# Mutating a nanobody against 3-hydroxymyristoyl-(acyl carrier protein) dehydratase

A glutamate sits on a helix of our target, a charged side chain among largely hydrophobic neighbours. The target is 3-hydroxymyristoyl-(acyl carrier protein) dehydratase, and our binder is a nanobody. All structures and binding changes here are computed, not measured in the lab.

Target sequence: MHIKDTLPHRYPFLMIDKVTNVKQGESVTGYKLITNNEWFINDSQKHMPHMLIVEALAQLSAFVHISDSDGLGFLSSLDGVTFHEKAYPGDKLNLHYELTRNRRGFVLGKGTATVNNQPIVTIEKLLIYQTE

Starting nanobody: EVQLVESGGGLVQPGGSLRLSCAASGFWSGGALISWVRQAPGKGLEWVATISLRGNLKDYVDSVKGRFTISRDNAKKSLYLQMNSLRAEDTAVYYCARPDLSKGGFLYRGQGTLVTVSS

Folding the sequences together gives this model.
């Protein structure tokens, strides 16, 4: 059995290198170390795409709620997204998600991504839905 | 099972246009960031564009800005990429891709559609 024949539709898409702090039901902090070897860095793209940073914050938000939920999670809405500065290879991209409301599987919060305290991406309202 | 099927690729002259489509079967919530990614022969995967669930947020790799337009039609469970002013370096297999927000972070994609830009 060839492994590629059994997993043709899956790629690693985790944009977070480490989750460093989880305050259950409150906030999550993590980071990504951006390298020159990232799949999204090449001759035509010299910085981490802001939309992939949005994806990283959405992924981070899934770590804030109770761990018993193994269901499929998905992004429900994004509001107040601002692209500020760019993040480059060599940067440590700090990621923070702060929960503001959690009801019936809907997890609403705010996201920020920074490099050396410079804002890169901010999200005022990031809503995900976690199925059971 | 999530299934994504890309279509609309073909052979086109430099400066030409193509419209790629991605049809989803099964679960299509409209609640995902959905992307086009591509892989040129002998090269790694490249991010092309991403669109939010309502279409209110879109972004593109710098090399295609102003030439490519991503869009989605949630009623038809479809994602599109309008590609104008095509160049030889746009030659690649194009995939639509959807991340999974479960703790695995997995990305689902289809089999791809080949775009060849050659004179």
């Amino acid at each position: 059995m060839h492994i590629k024949d059994t997993l043709p539709h899956r790629y690693p898409f985790l944009m977070i290198d480490k989750v460093t702090n989880v305050k259950q039901g409150e906030s999550v902090t993590g980071y990504k170390l951006i390298t020159n070897n990232e799949w999204f860095i090449n001759d035509s793209q010299k910085h981490m795409p802001h939309m992939l940073i949005v994806e990283a914050l959405a992924q981070l938000s899934a770590f804030v709620h109770i761990s018993d939920s193994d269901g499929l999670g998905f992004l429900s809405s994004l509001d107040g997204v601002t692209f500020h500065e760019k993040a480059y290879p060599g940067d440590k991209l700090n990621l923070h998600y702060e929960l503001t409301r959690n009801r019936r599987g809907f997890v609403l919060g705010k996201g920020t991504a920074t490099v050396n305290n410079q804002p890169i991406v901010t999200i005022e309202k990031l809503l995900i839905y976690q199925t059971e | 099972e999530v299934q994504l099927v890309e279509s609309g690729g073909g052979l086109v002259q430099p400066g030409g246009s193509l419209r790629l489509s991605c049809a989803a079967s099964g679960f299509w919530s409209g609640g995902a960031l959905i992307s086009w990614v591509r892989q040129a022969p002998g090269k790694g995967l490249e991010w092309v564009a991403t669109i939010s669930l309502r279409g209110n947020l879109k972004d593109y790799v710098d090399s295609v800005k102003g030439r490519f337009t991503i869009s989605r039609d949630n009623a038809k469970k479809s994602l599109y990429l309008q590609m104008n002013s095509l160049r030889a370096e746009d030659t690649a297999v194009y995939y639509c891709a959807r991340p999974d927000l479960s703790k695995g972070g997995f990305l689902y994609r289809g089999q791809g559609t080949l775009v060849t830009v050659s004179s």

Numbering is sequential along each chain, with no antibody scheme. That glutamate is the target's Glu55, initially met by the binder's Leu33 in CDR1 and Pro99 in CDR3. Each design mutates the best one so far, which we call the baseline.

1. The short version for G31I with D59E: likely no change, so the baseline stays. In CDR2, Asp59 touches the target's Met51; the longer Glu59 adds Pro49, His50 and hydrogen bonds to the target's backbone. In CDR1, Ile31 loses glycine's backbone hydrogen bond with target Leu75. Gains and losses may cancel.

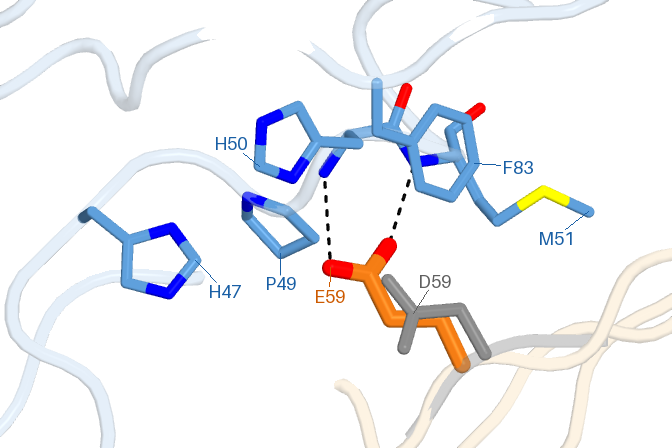
D59E, with the old side chain gray and the new orange, beside target Pro49, His50 and Met51 in blue. Throughout, dashed lines are the polar contacts of just the one model drawn; a bond that most other predictions lack is treated as absent in the text.

2. For the G31F variant, the interface is predicted to bind better, and it becomes our baseline. Again the backbone bond with target Leu75 goes, and the new ring finds no consistent partner. The contacts don't explain this gain.

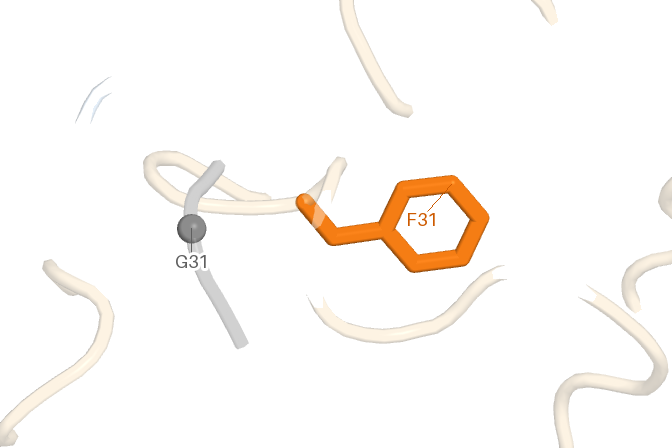
G31F, with the old binder overlaid on the new pose and no target residue near enough to draw.

3. Set against the baseline, A32G, L53D and D59T are predicted to underperform badly. Binder position 32 trades packing on target Leu75 for a backbone bond, and Thr59 loses target Phe83. In CDR2, Asp53 meets the target's Ser76 and Ser77, where leucine only grazes Ser76. Reduced hydrophobic contact may be the cost.

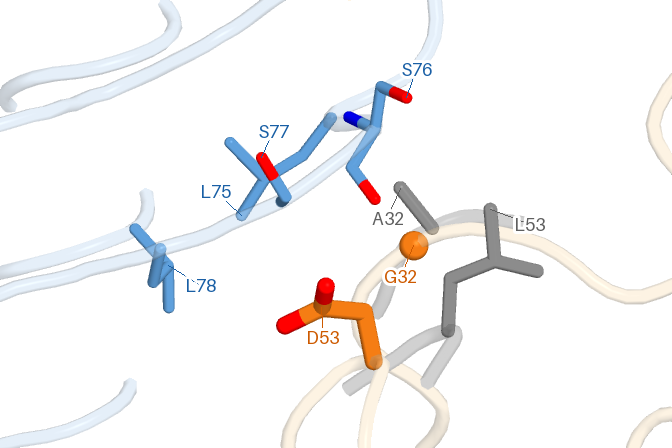
L53D and A32G near target Leu75, Ser76 and Ser77.

4. Regarding the target, the G105A, F106K variant is a worse predicted binder than the baseline. In CDR3, Ala105 keeps the backbone bond with target Phe13 and adds Leu14 and Gln59. Lys106, however, gives up phenylalanine's packing against the target's Arg10 and Pro12.

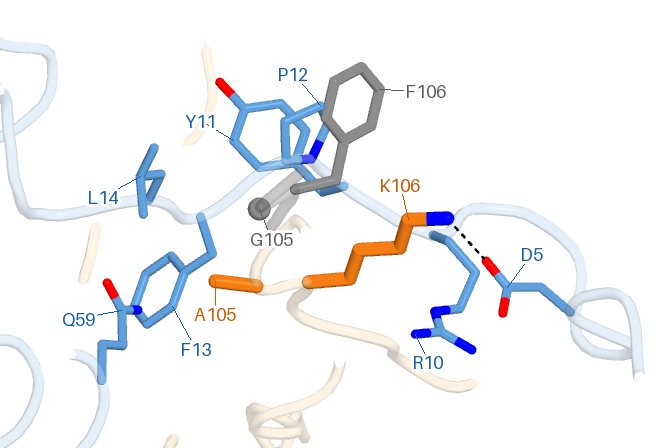
G105A and F106K with target Arg10, Pro12, Phe13, Leu14 and Gln59.

5. The short version for F106K alone: likely worse binding. Lysine again loses the target's Arg10 and Pro12, and just brushes Phe13. On this baseline, at least, a flat ring seems to suit that patch better than a flexible, positive chain.

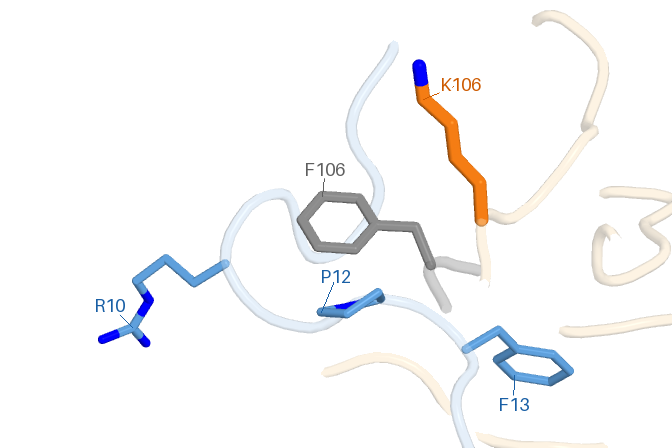
F106K beside target Arg10, Pro12 and Phe13.

6. For the R54K, L57I, F106K variant, the modelled interface binds worse. In CDR2, Lys54 gains a salt bridge with target Asp79, where arginine hardly engages. But Ile57 loses target Phe83, and Lys106 again lacks the ring's packing.

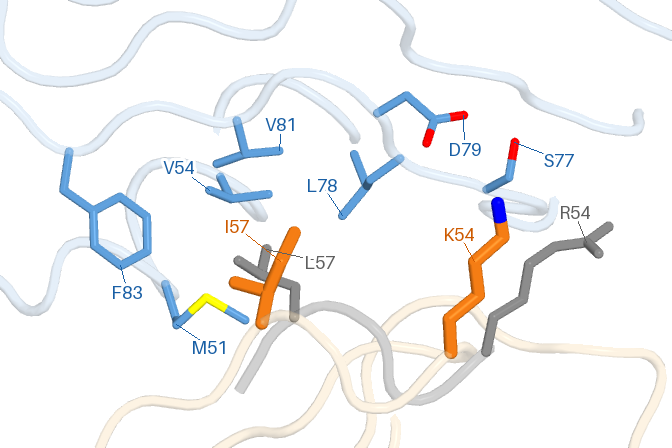
L57I and R54K with target Met51, Asp79, Val81 and Phe83.

7. Against the baseline, L57F is predicted to fall far short. The binder's Leu57 nestles among the target's Met51, Val81 and Phe83. With phenylalanine, no reliable complex emerges, so we can only infer that the ring fits poorly there.

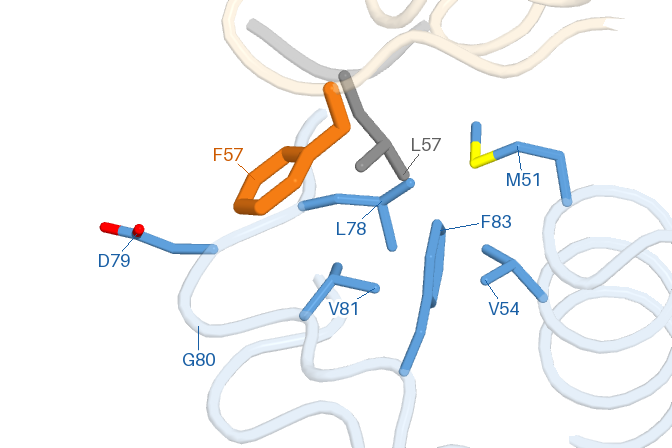
L57F among target Met51, Val81 and Phe83.

8. The G30H, N56Y, F106N variant is a far worse predicted binder than the baseline. The binder's position 30 stays peripheral, and 56 keeps its hydrogen bond to target Leu78. Small, polar Asn106 loses target Pro12 and only skims Arg10, which may contribute.

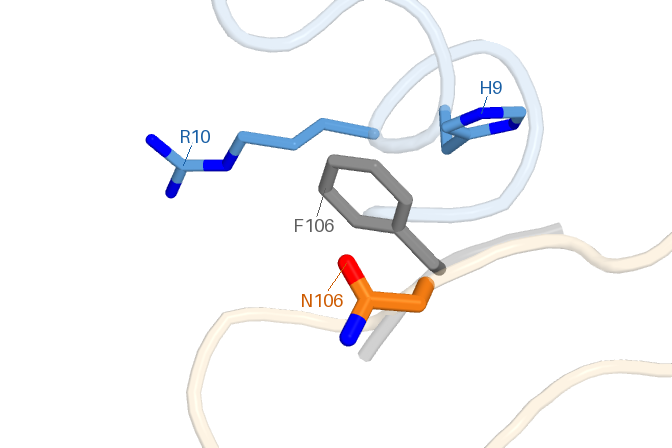
F106N near target His9 and Arg10, with the old binder overlaid on the new pose.

9. The short version for T50V, K103F and L107F: likely much worse binding. In the baseline, the binder's Thr50, Lys103 and Leu107 rest against the target's Met51, Phe63 and Phe13, respectively. The variant can't be placed with confidence, so contacts identify no culprit.

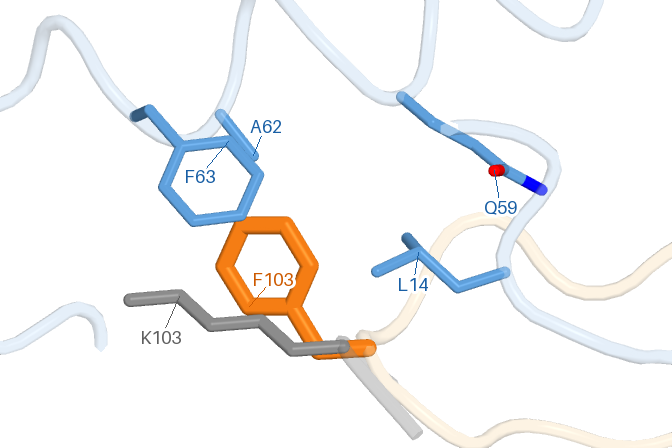
K103F near target Gln59, Ala62 and Phe63.

10. For the L33M, D59I, L107Y variant, predicted binding is far worse. The original side chains cover three target patches: Val54 with Leu75, Met51 with Phe83, and Phe13. Again we have no trustworthy arrangement to explain the loss.

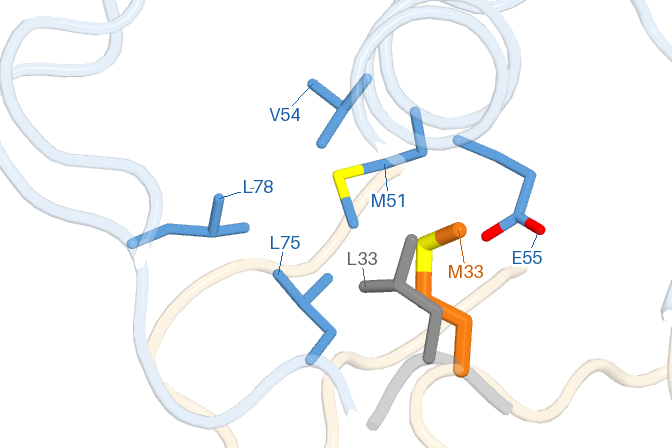
L33M beside target Val54, Glu55 and Leu75.

11. Set against the baseline, P99F, L101I and L107M are predicted to outperform it, and all three CDR3 mutations carry forward. Phe99 keeps proline's target partners, Phe13 and Glu55, and adds Met15, Trp39 and Leu52. Where Leu101 meets only target Phe74, Ile101 also reaches Ala58, Gln59, Gly73, Leu75 and Ile128. Met107 stays on target Phe13 and gains a backbone bond with Tyr11. Fuller hydrophobic packing plausibly helps, though we can't credit any single mutation.

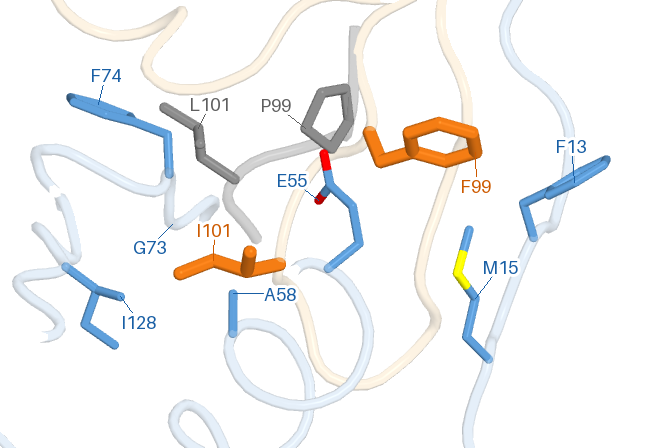
L101I and P99F with target Phe13, Met15, Glu55, Phe74 and Ile128, the old binder overlaid on the new pose.

12. Regarding the target, the L57T, F106L variant is a worse predicted binder than our new baseline. Thr57 loses target Phe83. Of the target's Arg10, Tyr11 and Pro12, Leu106 keeps only Tyr11. Both smaller side chains cover less of the site.

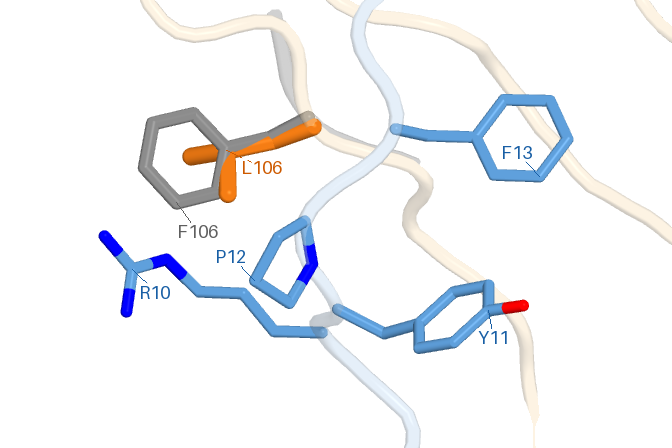
F106L beside target Arg10, Tyr11 and Pro12.

13. The short version for L33V with G105D: likely much worse binding. The shorter Val33 keeps target Leu75 and picks up Met51, but loses Val54, Glu55 and Leu78. Asp105 retains the backbone bond with target Phe13 and brings a charge against Gln59. Either change could be costly.

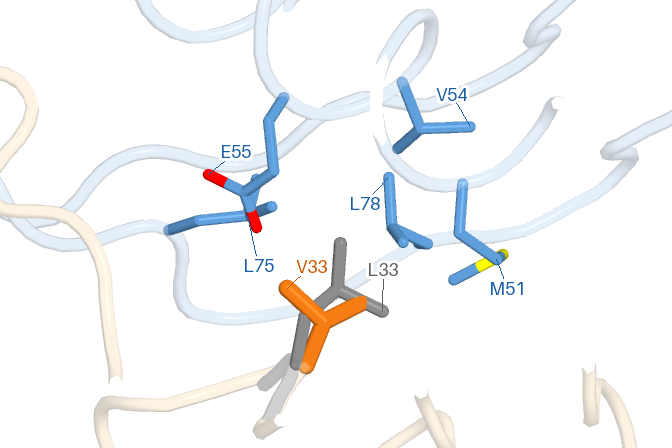
L33V among target Met51, Val54, Glu55, Leu75 and Leu78.

14. For the F27Y, L33I, I101T variant, the interface is expected to bind worse. In CDR1, Tyr27 loses target Phe74, while Ile33 shifts contacts just as valine does, suggesting that branching near the backbone fits poorly. Thr101 trades much of isoleucine's packing for hydrogen bonds to target Gly73 and Phe74.

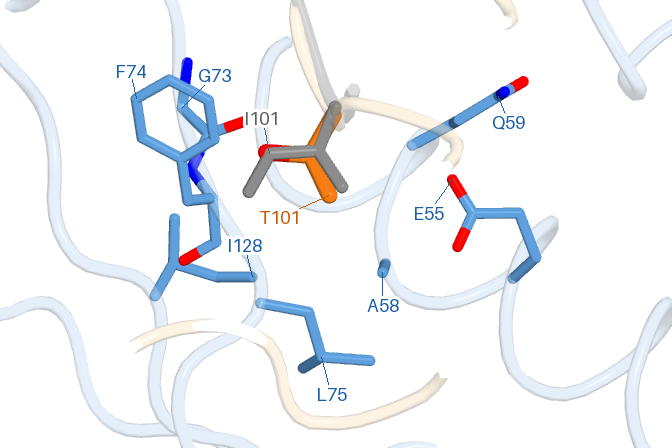
I101T with target Ala58, Gly73, Phe74 and Ile128.

15. Against the baseline, G30E, A32Y and L57K are predicted to do far worse. CDR1 actually gains contact, Glu30 with target Phe74 and Tyr32 with target Ser77. But Lys57 loses target Phe83 and puts a charged residue on a hydrophobic patch, a plausible penalty.

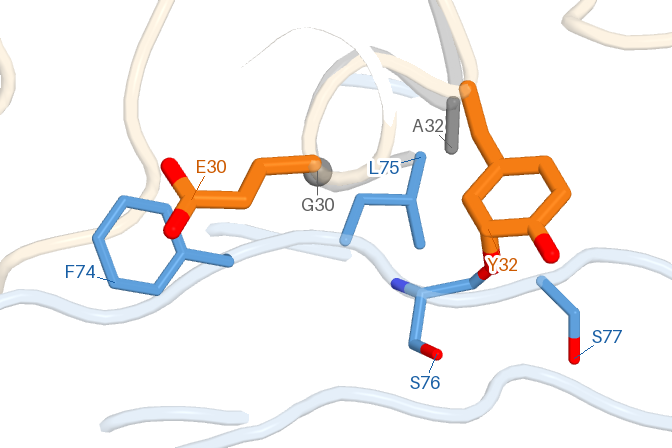
A32Y and G30E along target Phe74, Leu75, Ser76 and Ser77.

16. The G30A, L33D, K103T variant is a worse predicted binder than the baseline. Asp33 replaces leucine's packing with a negative charge near target Glu55, which probably repels it. Thr103 loses lysine's contacts with target Ala62, Phe63 and His65. Binder position 30 makes little contact either way.

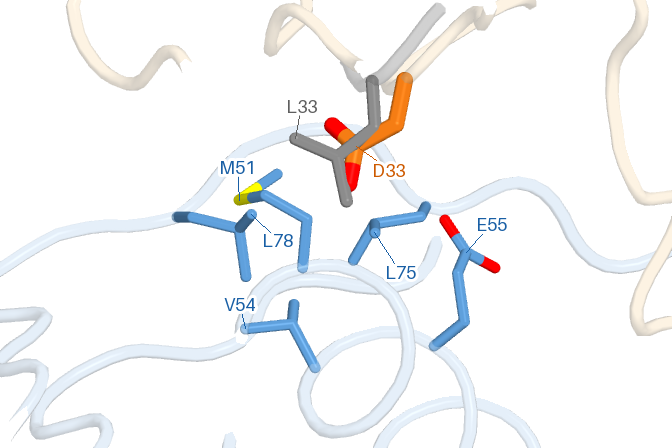
L33D beside target Val54, Glu55 and Leu75.

17. The short version for L57V with G105Y: likely no change, and we keep the baseline. Tyr105 preserves the backbone bond with target Phe13 and spreads over Leu14, Gln59 and Phe63. Perhaps offsetting that, Val57 loses target Phe83, and Lys103 leaves target Ala62 and Phe63.

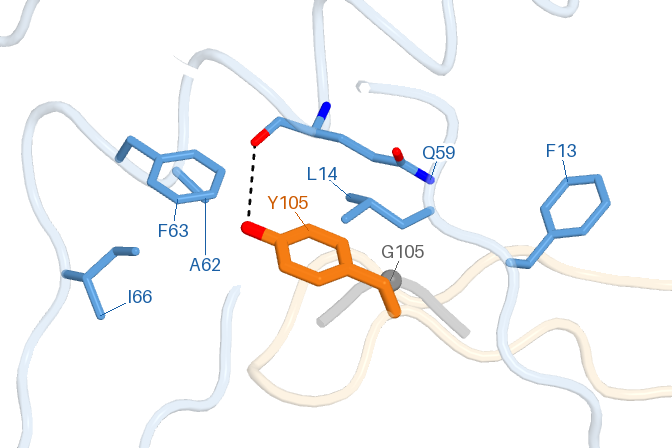
G105Y with target Phe13, Leu14, Gln59 and Phe63.

18. For the L53P, F106K variant, the interface is predicted to bind better, and both mutations stay. Pro53 settles against the target's Leu75 and Ser76, where leucine only grazes Ser76, and the binder's Phe31 gains a backbone bond with Leu75. Lys106 still sacrifices the ring's packing. Proline's rigidity may compensate, or the altered CDR3 may tolerate lysine; neither mutation is tested alone on this baseline.

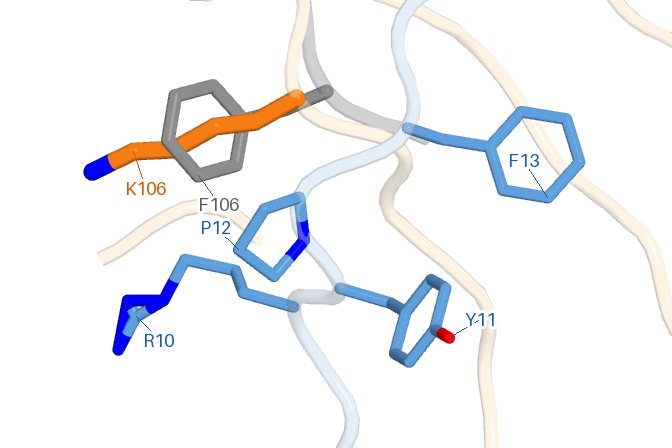
F106K beside target Arg10, Tyr11, Pro12 and Phe13.

That design is our best overall. It carries G31F, L53P, P99F, L101I, F106K and L107M, and is predicted to bind far better than the start, with a confidently modelled interface.

Final nanobody: EVQLVESGGGLVQPGGSLRLSCAASGFWSGFALISWVRQAPGKGLEWVATISPRGNLKDYVDSVKGRFTISRDNAKKSLYLQMNSLRAEDTAVYYCARFDISKGGKMYRGQGTLVTVSS

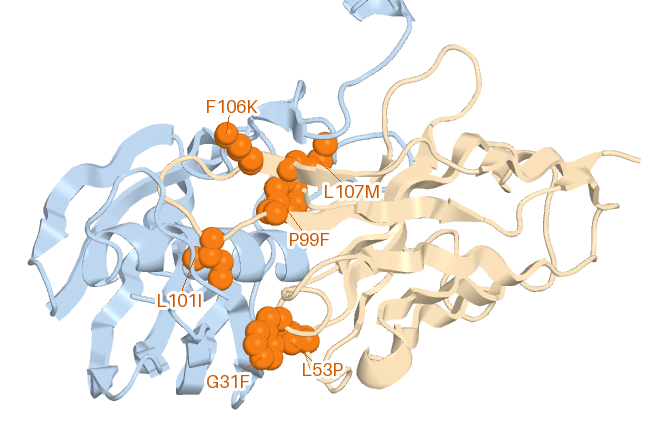
The final complex, with the target pale blue, the binder pale orange and the mutated side chains as orange spheres.

So what does this target want? The predictions favor well-fitted hydrophobic side chains. They favor leucine at binder position 33, beside target Glu55, and at 57, against target Met51, Val81 and Phe83. In CDR3 they favor Phe99, Ile101 and Met107 as a group, covering the target around Phe13, Ala58 and Leu75.

Along the target's strand from Phe74 to Ser76, they favor the binder's aromatic Phe27 and Phe31, with Pro53 alongside. Backbone hydrogen bonds from binder positions 31, 101, 105, 107 and 109 complement the packing, while framework Leu45 and Trp47 cover target Trp39. The preference at binder position 106 depends on context.

The predictions argue against phenylalanine at binder position 57 and, less certainly because other mutations come along, against polar or charged residues there and acidic or beta-branched ones at 33. They also caution against giving up hydrophobic packing just to gain a salt bridge or a hydrogen bond.